The target is a putative YoeB mRNA interferase from Bacteroidota. The site of interest is a mostly helical surface, bordered by a strand near the N-terminus, where hydrophobic side chains lie among charged ones.

Target sequence: MYEVVLSKEAIEDYRELKHSHNAAFTKRIDRMLHQLEDTPTQGIGQPEPLKHQRSGYWSRRIDRPNRLVYRIDDETMTVRVESLIGHYED

The binder is a nanobody of 118 residues, numbered sequentially along the chain and not by an antibody scheme.

Starting sequence: QVQLVEYGGGSVQAGGYLRLSCVASGSIDSFFAIGWYRQAPGKERELVASIDNGVLTKYADSVKGRFTISRDNAKNTVYLQMNSLKPEDTAVYYCAASELPGRGYDYWGQGTQVTVSS

Co-folded model of the target and the binder:
């Protein structure tokens, strides 16, 4: 299993989204995060690798304006979540 | 600061049942994960069952089909129904919760003893 670690920005994003949205939305976010512990490249939100300046990062769609952006380190078995709010270029 | 309190521990004969309750001092909707661990004498603490903010549950292989975790958000309570109890289920059972992924379990109850006799 991977250890999922949130950056300071990601912690703020996570708390903001859970505060500002309903239970169904927050359940979807938590499900995505639990999937990162087991299968970081597979699951809901259409996980895809990012390119160019964001090479080495992955993205999952939370909703239209928000993306879960993260890095997978297989050597340390760690997934580092960088942000949840906002939309980075493809 | 969130507090967790376990109820429902005790002694029972093999084949019996118990239902543990974990009551939180605040809303359990705010937790990333909440669940039950157990520790038998001389052994390391092990996960028994966990439940996320939705309906996703996880169980140790040794308790699958016998134990059921559930939650009641209105009562800020998580339950562990333990059926078909065996002597090897004897342990102190702890309720535990985490607010965030990757931080481990930040909140722990005091533990409740479960003893299963032959």
């Amino acid at each position: 299993m991977y250890e999922v670690v949130l950056s300071k920005e990601a912690i703020e994003d996570y708390r903001e989204l859970k505060h500002s949205h309903n239970a169904a939305f927050t359940k979807r976010i938590d499900r995505m995060l639990h999937q990162l512990e087991d299968t970081p490249t597979q699951g809901i939100g259409q996980p895809e690798p990012l390119k160019h300046q964001r090479s080495g990062y992955w993205s999952r769609r939370i909703d239209r304006p928000n993306r879960l952006v993260y890095r997978i380190d297989d050597e340390t078995m760690t997934v580092r979540v960088e942000s949840l709010i906002g939309h980075y270029e493809d | 600061q969130v507090q967790l309190v376990e109820y429902g521990g005790g002694s029972v004969q093999a084949g019996g049942y118990l239902r543990l309750s974990c009551v939180a001092s605040g809303s359990i909707d705010s937790f990333f994960a909440i669940g039950w661990y157990r520790q038998a004498p001389g052994k390391e603490r092990e996960l028994v069952a966990s439940i996320d903010n939705g309906v996703l549950t996880k169980y140790a292989d040794s308790v699958k089909g016998r134990f059921t975790i559930s939650r009641d958000n209105a009562k800020n309570t998580v339950y562990l129904q333990m059926n078909s109890l065996k002597p090897e289920d004897t342990a102190v059972y702890y309720c535990a919760a985490s607010e965030l992924p990757g931080r481990g379990y930040d909140y722990w109850g005091q533990g409740t003893q479960v003893t299963v006799s032959s």

Every structure here is a model, and every effect on binding is computed, not measured. Each mutant is made from the best design so far, called the baseline, and is compared with it.

The first mutant changes serine 30 to arginine in the binder's CDR1 and lysine 58 to leucine in CDR2. Neither old residue has assignable contacts, because the starting design cannot be placed reliably on the target. With these substitutions, the complex is predicted to form far more readily, and the mutant becomes the baseline. Leu58 rests against the target's Met1, His34, Glu37 and Asp38, while Arg30 finds no steady partner. Leucine plausibly covers the nonpolar parts of that patch, but the gain belongs to the pair.

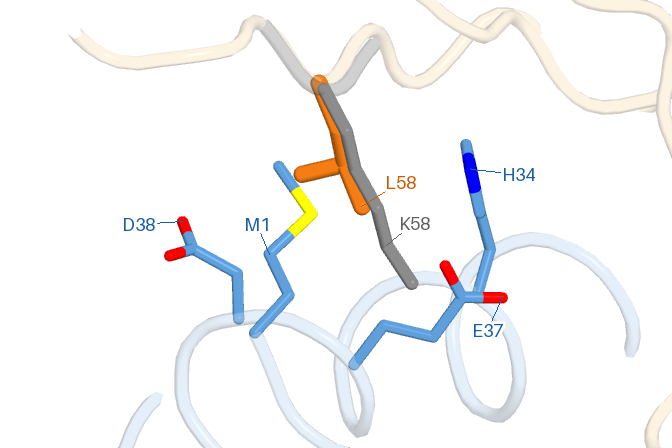
Lysine 58 to leucine beside target Met1, His34, Glu37 and Asp38, with the old binder laid onto the new pose, the old side chain gray, the new one orange and target residues blue. Each close-up shows one of several predicted models, with close polar atoms joined by dashes; the description keeps to bonds found in a majority of the models.

In CDR3, proline 101 to valine replaces a ring that lies against the target's Leu6, Tyr14 and Leu33. The variant is expected to bind far worse and is dropped. It has no dependable pose. Valine is also hydrophobic, so the patch probably needs proline's shape, or the restraint that proline puts on the loop.

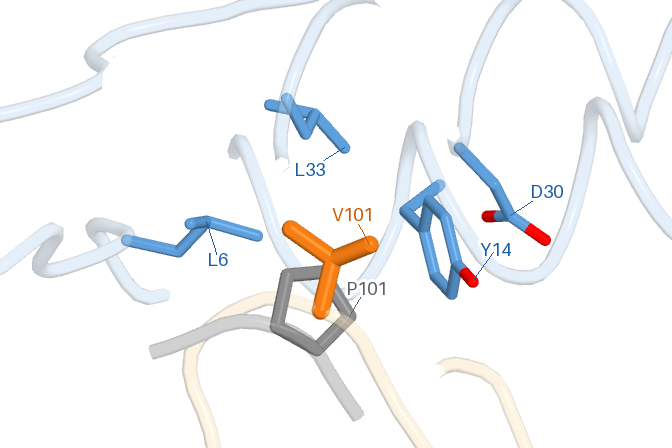
Proline 101 to valine, laid onto the earlier pose, with target Leu6, Tyr14, Asp30 and Leu33.

Glycine 54 to arginine and leucine 56 to tyrosine come together in CDR2. Gly54 grazes the target's Lys27, Asp30 and Arg31, while Leu56 lies on its Arg31, His34 and Gln35 and makes a backbone hydrogen bond to His34. The pair is likely a large setback, and the model no longer settles on a complex. Arginine may be repelled by its basic neighbours, or either larger side chain may crowd the helix.

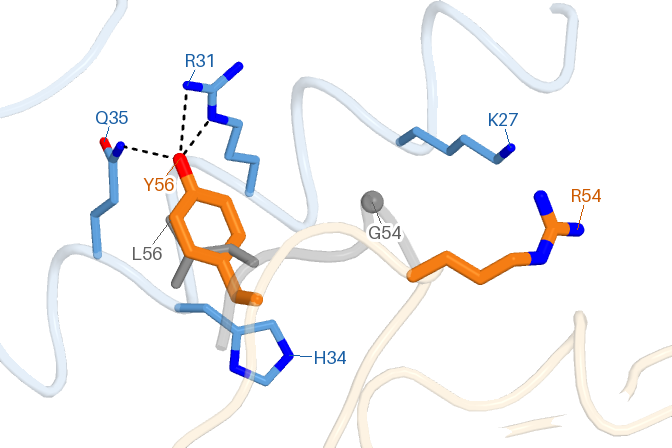
Glycine 54 to arginine and leucine 56 to tyrosine, with target Lys27, Arg31, His34 and Gln35.

Glycine 54 to tryptophan alters only the light contact with target Lys27, Asp30 and Arg31. On this prediction, binding would be much weaker, and no reliable placement remains. Sparse contact need not mean spare room: the glycine may allow a close approach that an indole ring prevents.

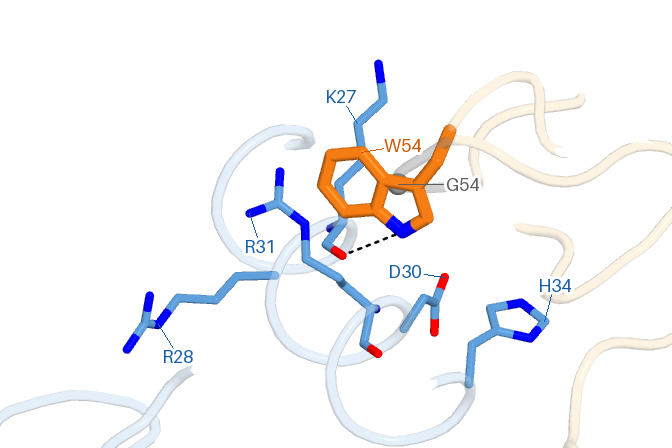
Glycine 54 to tryptophan, with target Lys27, Arg28, Asp30, Arg31 and His34.

Aspartate 52 to tryptophan replaces a CDR2 residue that leans on target Arg31 and His34 and hydrogen-bonds to the histidine. The variant shows greatly reduced binding in the model, and its pose is uncertain. Both the lost polar contact and the added bulk could contribute.

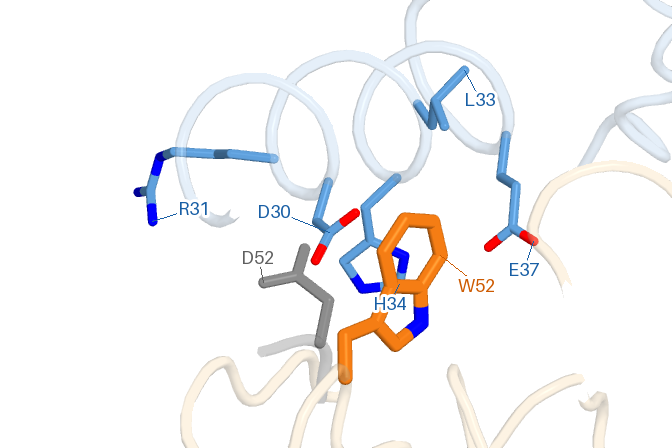
Aspartate 52 to tryptophan, with target Asp30, Arg31, Leu33, His34 and Glu37.

Serine 50 to histidine is paired with leucine 58 to serine. The binder's Ser50 hydrogen-bonds to target His34, and Leu58 covers the patch of Met1, His34, Glu37 and Asp38. Together the substitutions are predicted to render the binder far less potent, with no settled pose. Histidine may be too large to replace serine, and serine offers little of leucine's nonpolar surface, but the two effects cannot be separated.

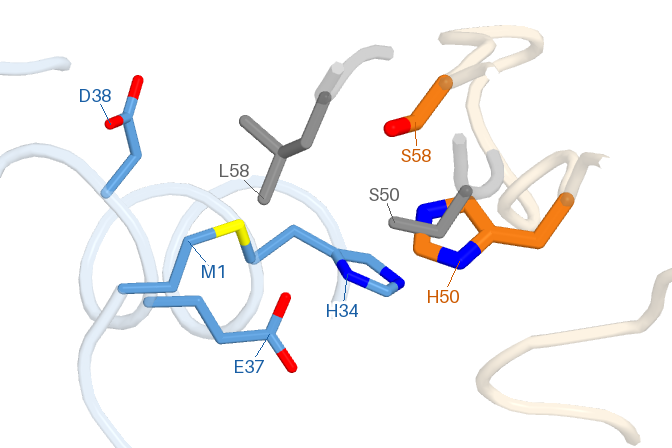
Serine 50 to histidine and leucine 58 to serine, with target Met1, His34, Glu37 and Asp38.

Leucine 58 to glycine alters the same contact with target Met1, His34, Glu37 and Asp38, this time alone. Upon this substitution, the modelled complex forms much less readily and loses its defined arrangement. This baseline appears to depend on the leucine's packing, although glycine may also loosen the backbone.

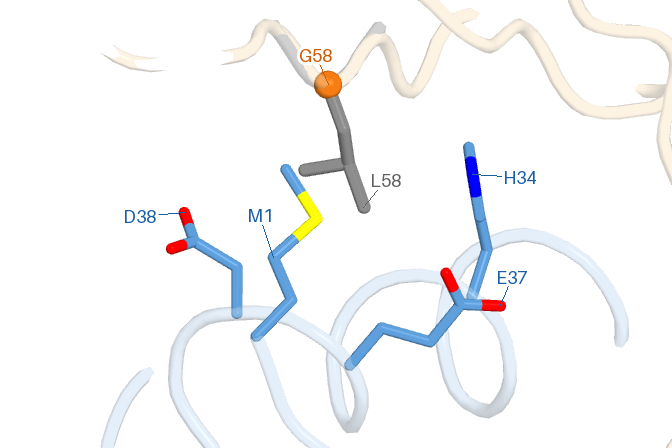
Leucine 58 to glycine, laid onto the earlier pose, with target Met1, His34, Glu37 and Asp38.

Aspartate 52 to proline exchanges the residue that touches target Arg31 and hydrogen-bonds to His34. The variant is expected to bind far better and is kept as the baseline. Pro52 sits against target His34, and the pose shifts. The binder's Arg30 now hydrogen-bonds through its backbone to target Lys18, and also bonds to the backbones of Lys18 and His21. In exchange, binder Leu47 leaves target Met1, Ser50 loses its bond to His34, and Leu56 leaves Arg31. A compact ring probably fits where tryptophan does not, and may shape CDR2 for a better overall seating.

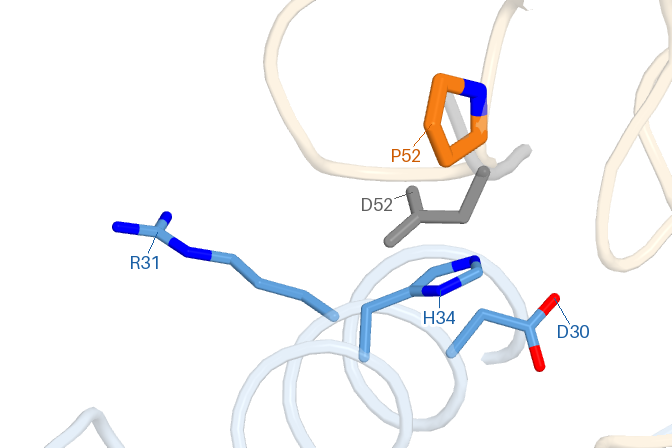
Aspartate 52 to proline, with target Asp30, Arg31 and His34.

In CDR1, phenylalanine 32 to leucine changes a residue that spans target Asp30, Leu33 and His34, with a backbone hydrogen bond to His34. The prediction is a severe setback, leaving no trustworthy pose. Leucine retains the hydrophobic character but presumably lacks the broad, flat face that suits this stretch of helix.

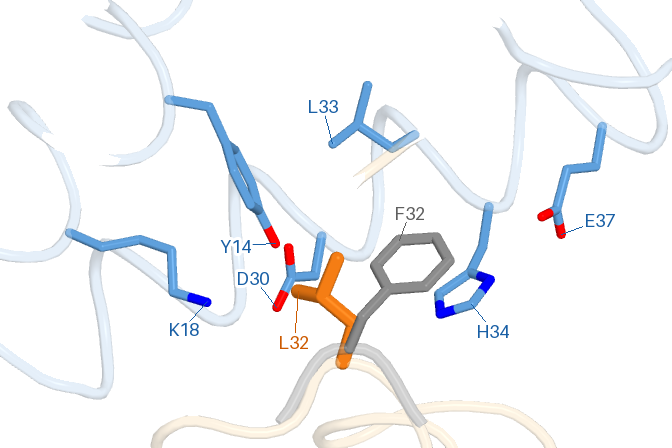
Phenylalanine 32 to leucine, laid onto the earlier pose, with target residues including Asp30, Leu33 and His34.

Arginine 30 to serine comes with asparagine 53 to tyrosine. Arg30 bonds to target Lys18 and His21 and touches Asn22, while Asn53 lies on target Lys27 and Asp30 and hydrogen-bonds to the aspartate. By the calculation, binding would become far weaker, and the new residues cannot be placed with confidence. Two polar attachments are disturbed at once, and either could account for the loss.

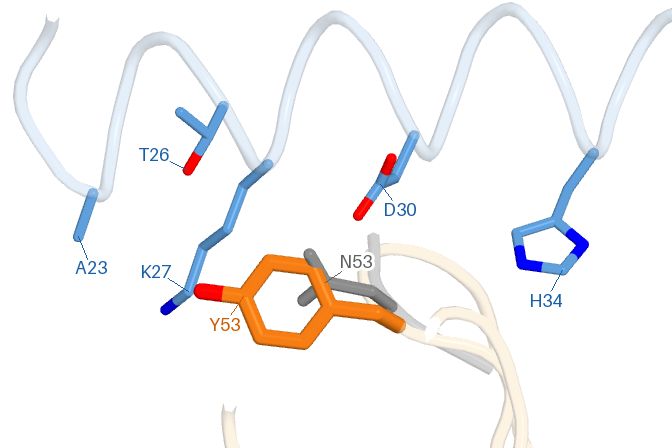
Asparagine 53 to tyrosine, with target Ala23, Thr26, Lys27, Asp30 and His34.

Proline 52 to lysine replaces the ring resting on target His34. This mutant shows sharply reduced predicted binding and no clear pose. Taken with the tryptophan result, it suggests that the position suits a compact residue, and proline's rigidity may matter too.

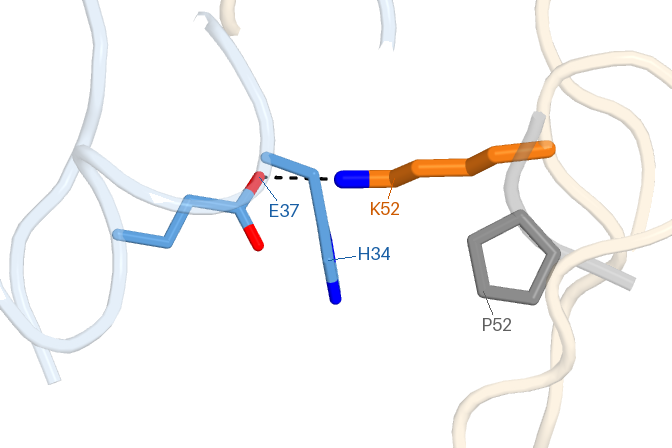
Proline 52 to lysine, with target His34 and Glu37.

Glycine 54 to serine adds a small side chain where the binder now brushes target Lys27 and Arg31. The substitution is computed to leave the binder much less potent, without a reliable placement. Since even serine is poorly tolerated, the loop may need a backbone conformation that glycine adopts most easily.

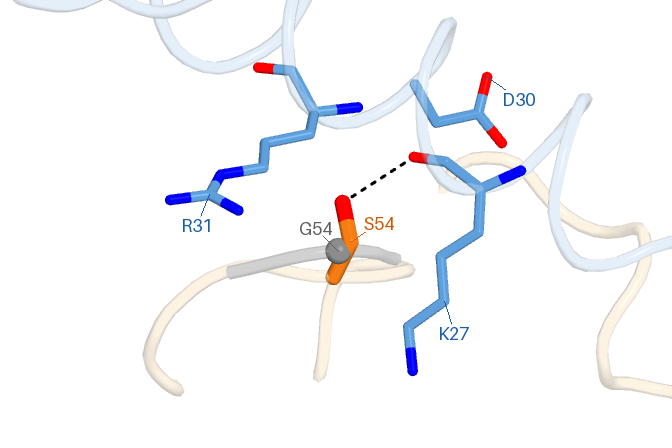
Glycine 54 to serine, with target Lys27, Asp30 and Arg31.

Glycine 54 to glutamate brings a negative charge to that same light contact with target Lys27 and Arg31. The complex is predicted to form far less readily. A pose survives, but Glu54 only skims Lys27. The binder's Asn53 loses its hydrogen bond to target Asp30, and its Arg30 parts from target His21 and Asn22. Complementary charge apparently cannot make up for disturbing the loop.

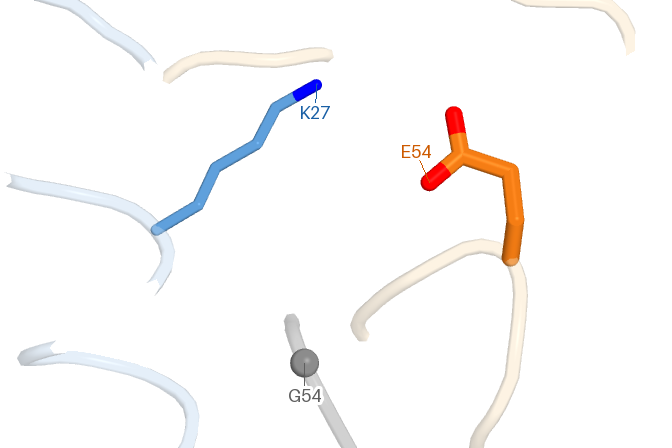
Glycine 54 to glutamate near target Lys27, with the old binder laid onto the new pose.

Arginine 30 to serine is next combined with leucine 100 to tyrosine in CDR3. Arg30 engages target Lys18, His21 and Asn22, and Leu100 touches target Tyr14. The variant is expected to bind worse and is set aside. Ser30 keeps the hydrogen bond from its own backbone to Lys18 but none of arginine's other contacts, while Tyr100 reaches target Ile11 as well as Tyr14. Serine's short reach may outweigh the added packing, though neither substitution is tested alone.

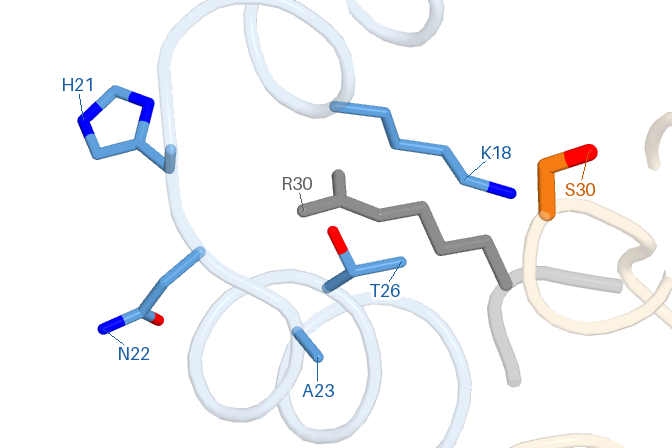
Arginine 30 to serine, with target Lys18, His21, Asn22, Ala23 and Thr26.

Serine 98 to lysine alters a CDR3 residue with no lasting contact on the target. It is likely an improvement, and the mutant becomes the baseline. Lys98 makes no steady contact either, but the neighbouring Glu99 gains a salt bridge to target Arg15. The benefit seems indirect, perhaps arising from the way the loop presents its glutamate.

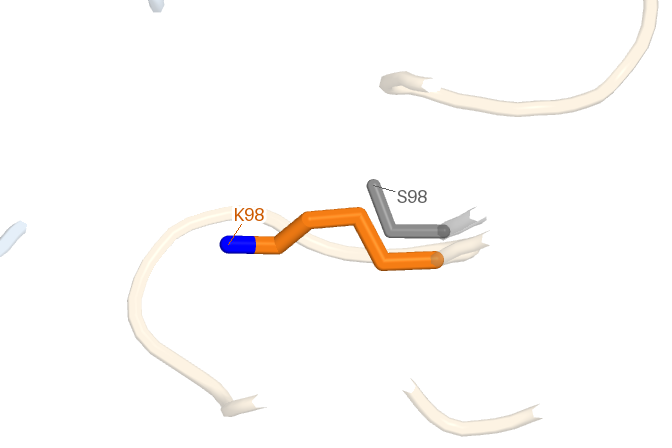
Serine 98 to lysine, with no target residue close enough to be drawn.

Leucine 58 to lysine restores the starting residue at a position that, in this baseline, has no persistent target partner. On this prediction, binding would be about the same, so the baseline keeps leucine. Lys58 just reaches target Met1 and Glu37, and the binder's Asn53 gains a backbone hydrogen bond to target His34. Leucine's packing seems to have mattered mainly in the earlier pose.

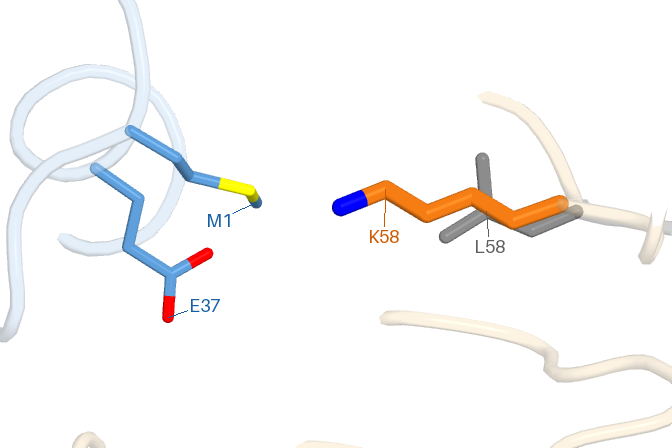
Leucine 58 to lysine, with target Met1 and Glu37.

Aspartate 29 to tyrosine in CDR1 accompanies glycine 102 to isoleucine in CDR3. Asp29 lightly touches target Ala23 and Thr26, and Gly102 shares a backbone-to-backbone hydrogen bond with target Val4. The variant shows much lower computed binding. Tyr29 lies against target Asn22 and Ala23, but Ile102 holds no steady contact. Elsewhere, binder Asn53 gains a backbone bond to target His34 and Pro101 gains contact with Tyr14, while Val55 leaves Arg31. A branched side chain pulling CDR3 off the target's strand is a plausible cause, although the tyrosine may share responsibility.

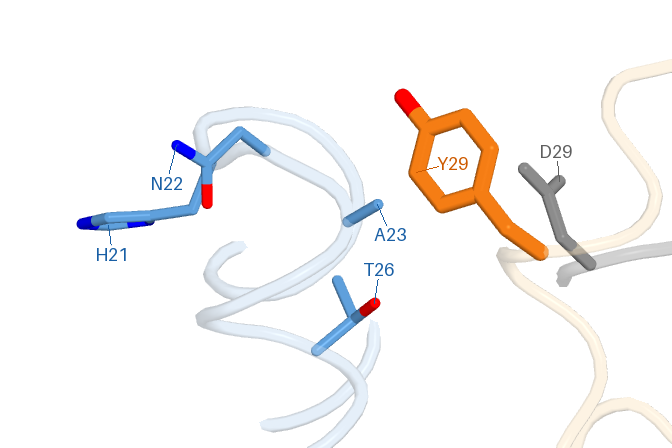
Aspartate 29 to tyrosine, with target His21, Asn22, Ala23 and Thr26.

The best design overall carries serine 30 to arginine, aspartate 52 to proline, lysine 58 to leucine and serine 98 to lysine. It is predicted to bind far better than the starting nanobody, and its interface is modelled with confidence.

Final sequence: QVQLVEYGGGSVQAGGYLRLSCVASGSIDRFFAIGWYRQAPGKERELVASIPNGVLTLYADSVKGRFTISRDNAKNTVYLQMNSLKPEDTAVYYCAAKELPGRGYDYWGQGTQVTVSS

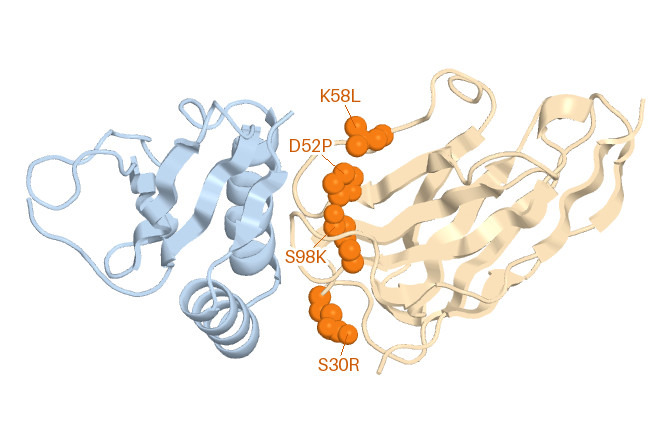
The whole final complex, with the target pale blue, the binder pale orange and the side chains that differ from the start shown as orange spheres.

The predictions favor a binder that fits closely around the target's His34, with an aromatic ring at binder position 32, a compact proline at 52 and a valine at 55 that also covers target Arg31. Beside these, Asn53 supplies a hydrogen bond to target Asp30. Arginine is preferred at binder position 30, whose backbone bonds to target Lys18, though the evidence comes only from paired substitutions.

In CDR3, the favored arrangement puts the nonpolar Leu100 on target Ile11 and Tyr14, and Pro101 on target Val4, Leu6 and Leu33, with Gly102 bonded to the Val4 backbone. Glu99 pairs with target Arg15, apparently helped by lysine at binder position 98. Position 58 accepts leucine or lysine in the final pose. The binder's framework Arg71 remains near the like charge of target Lys27, a possible but untested liability.

The predictions argue against adding a side chain at binder position 54, placing a long or bulky one at 52, or trading Phe32 or Pro101 for a residue that is merely hydrophobic. Against this target, loop shape and close fit appear to count for more than added bulk.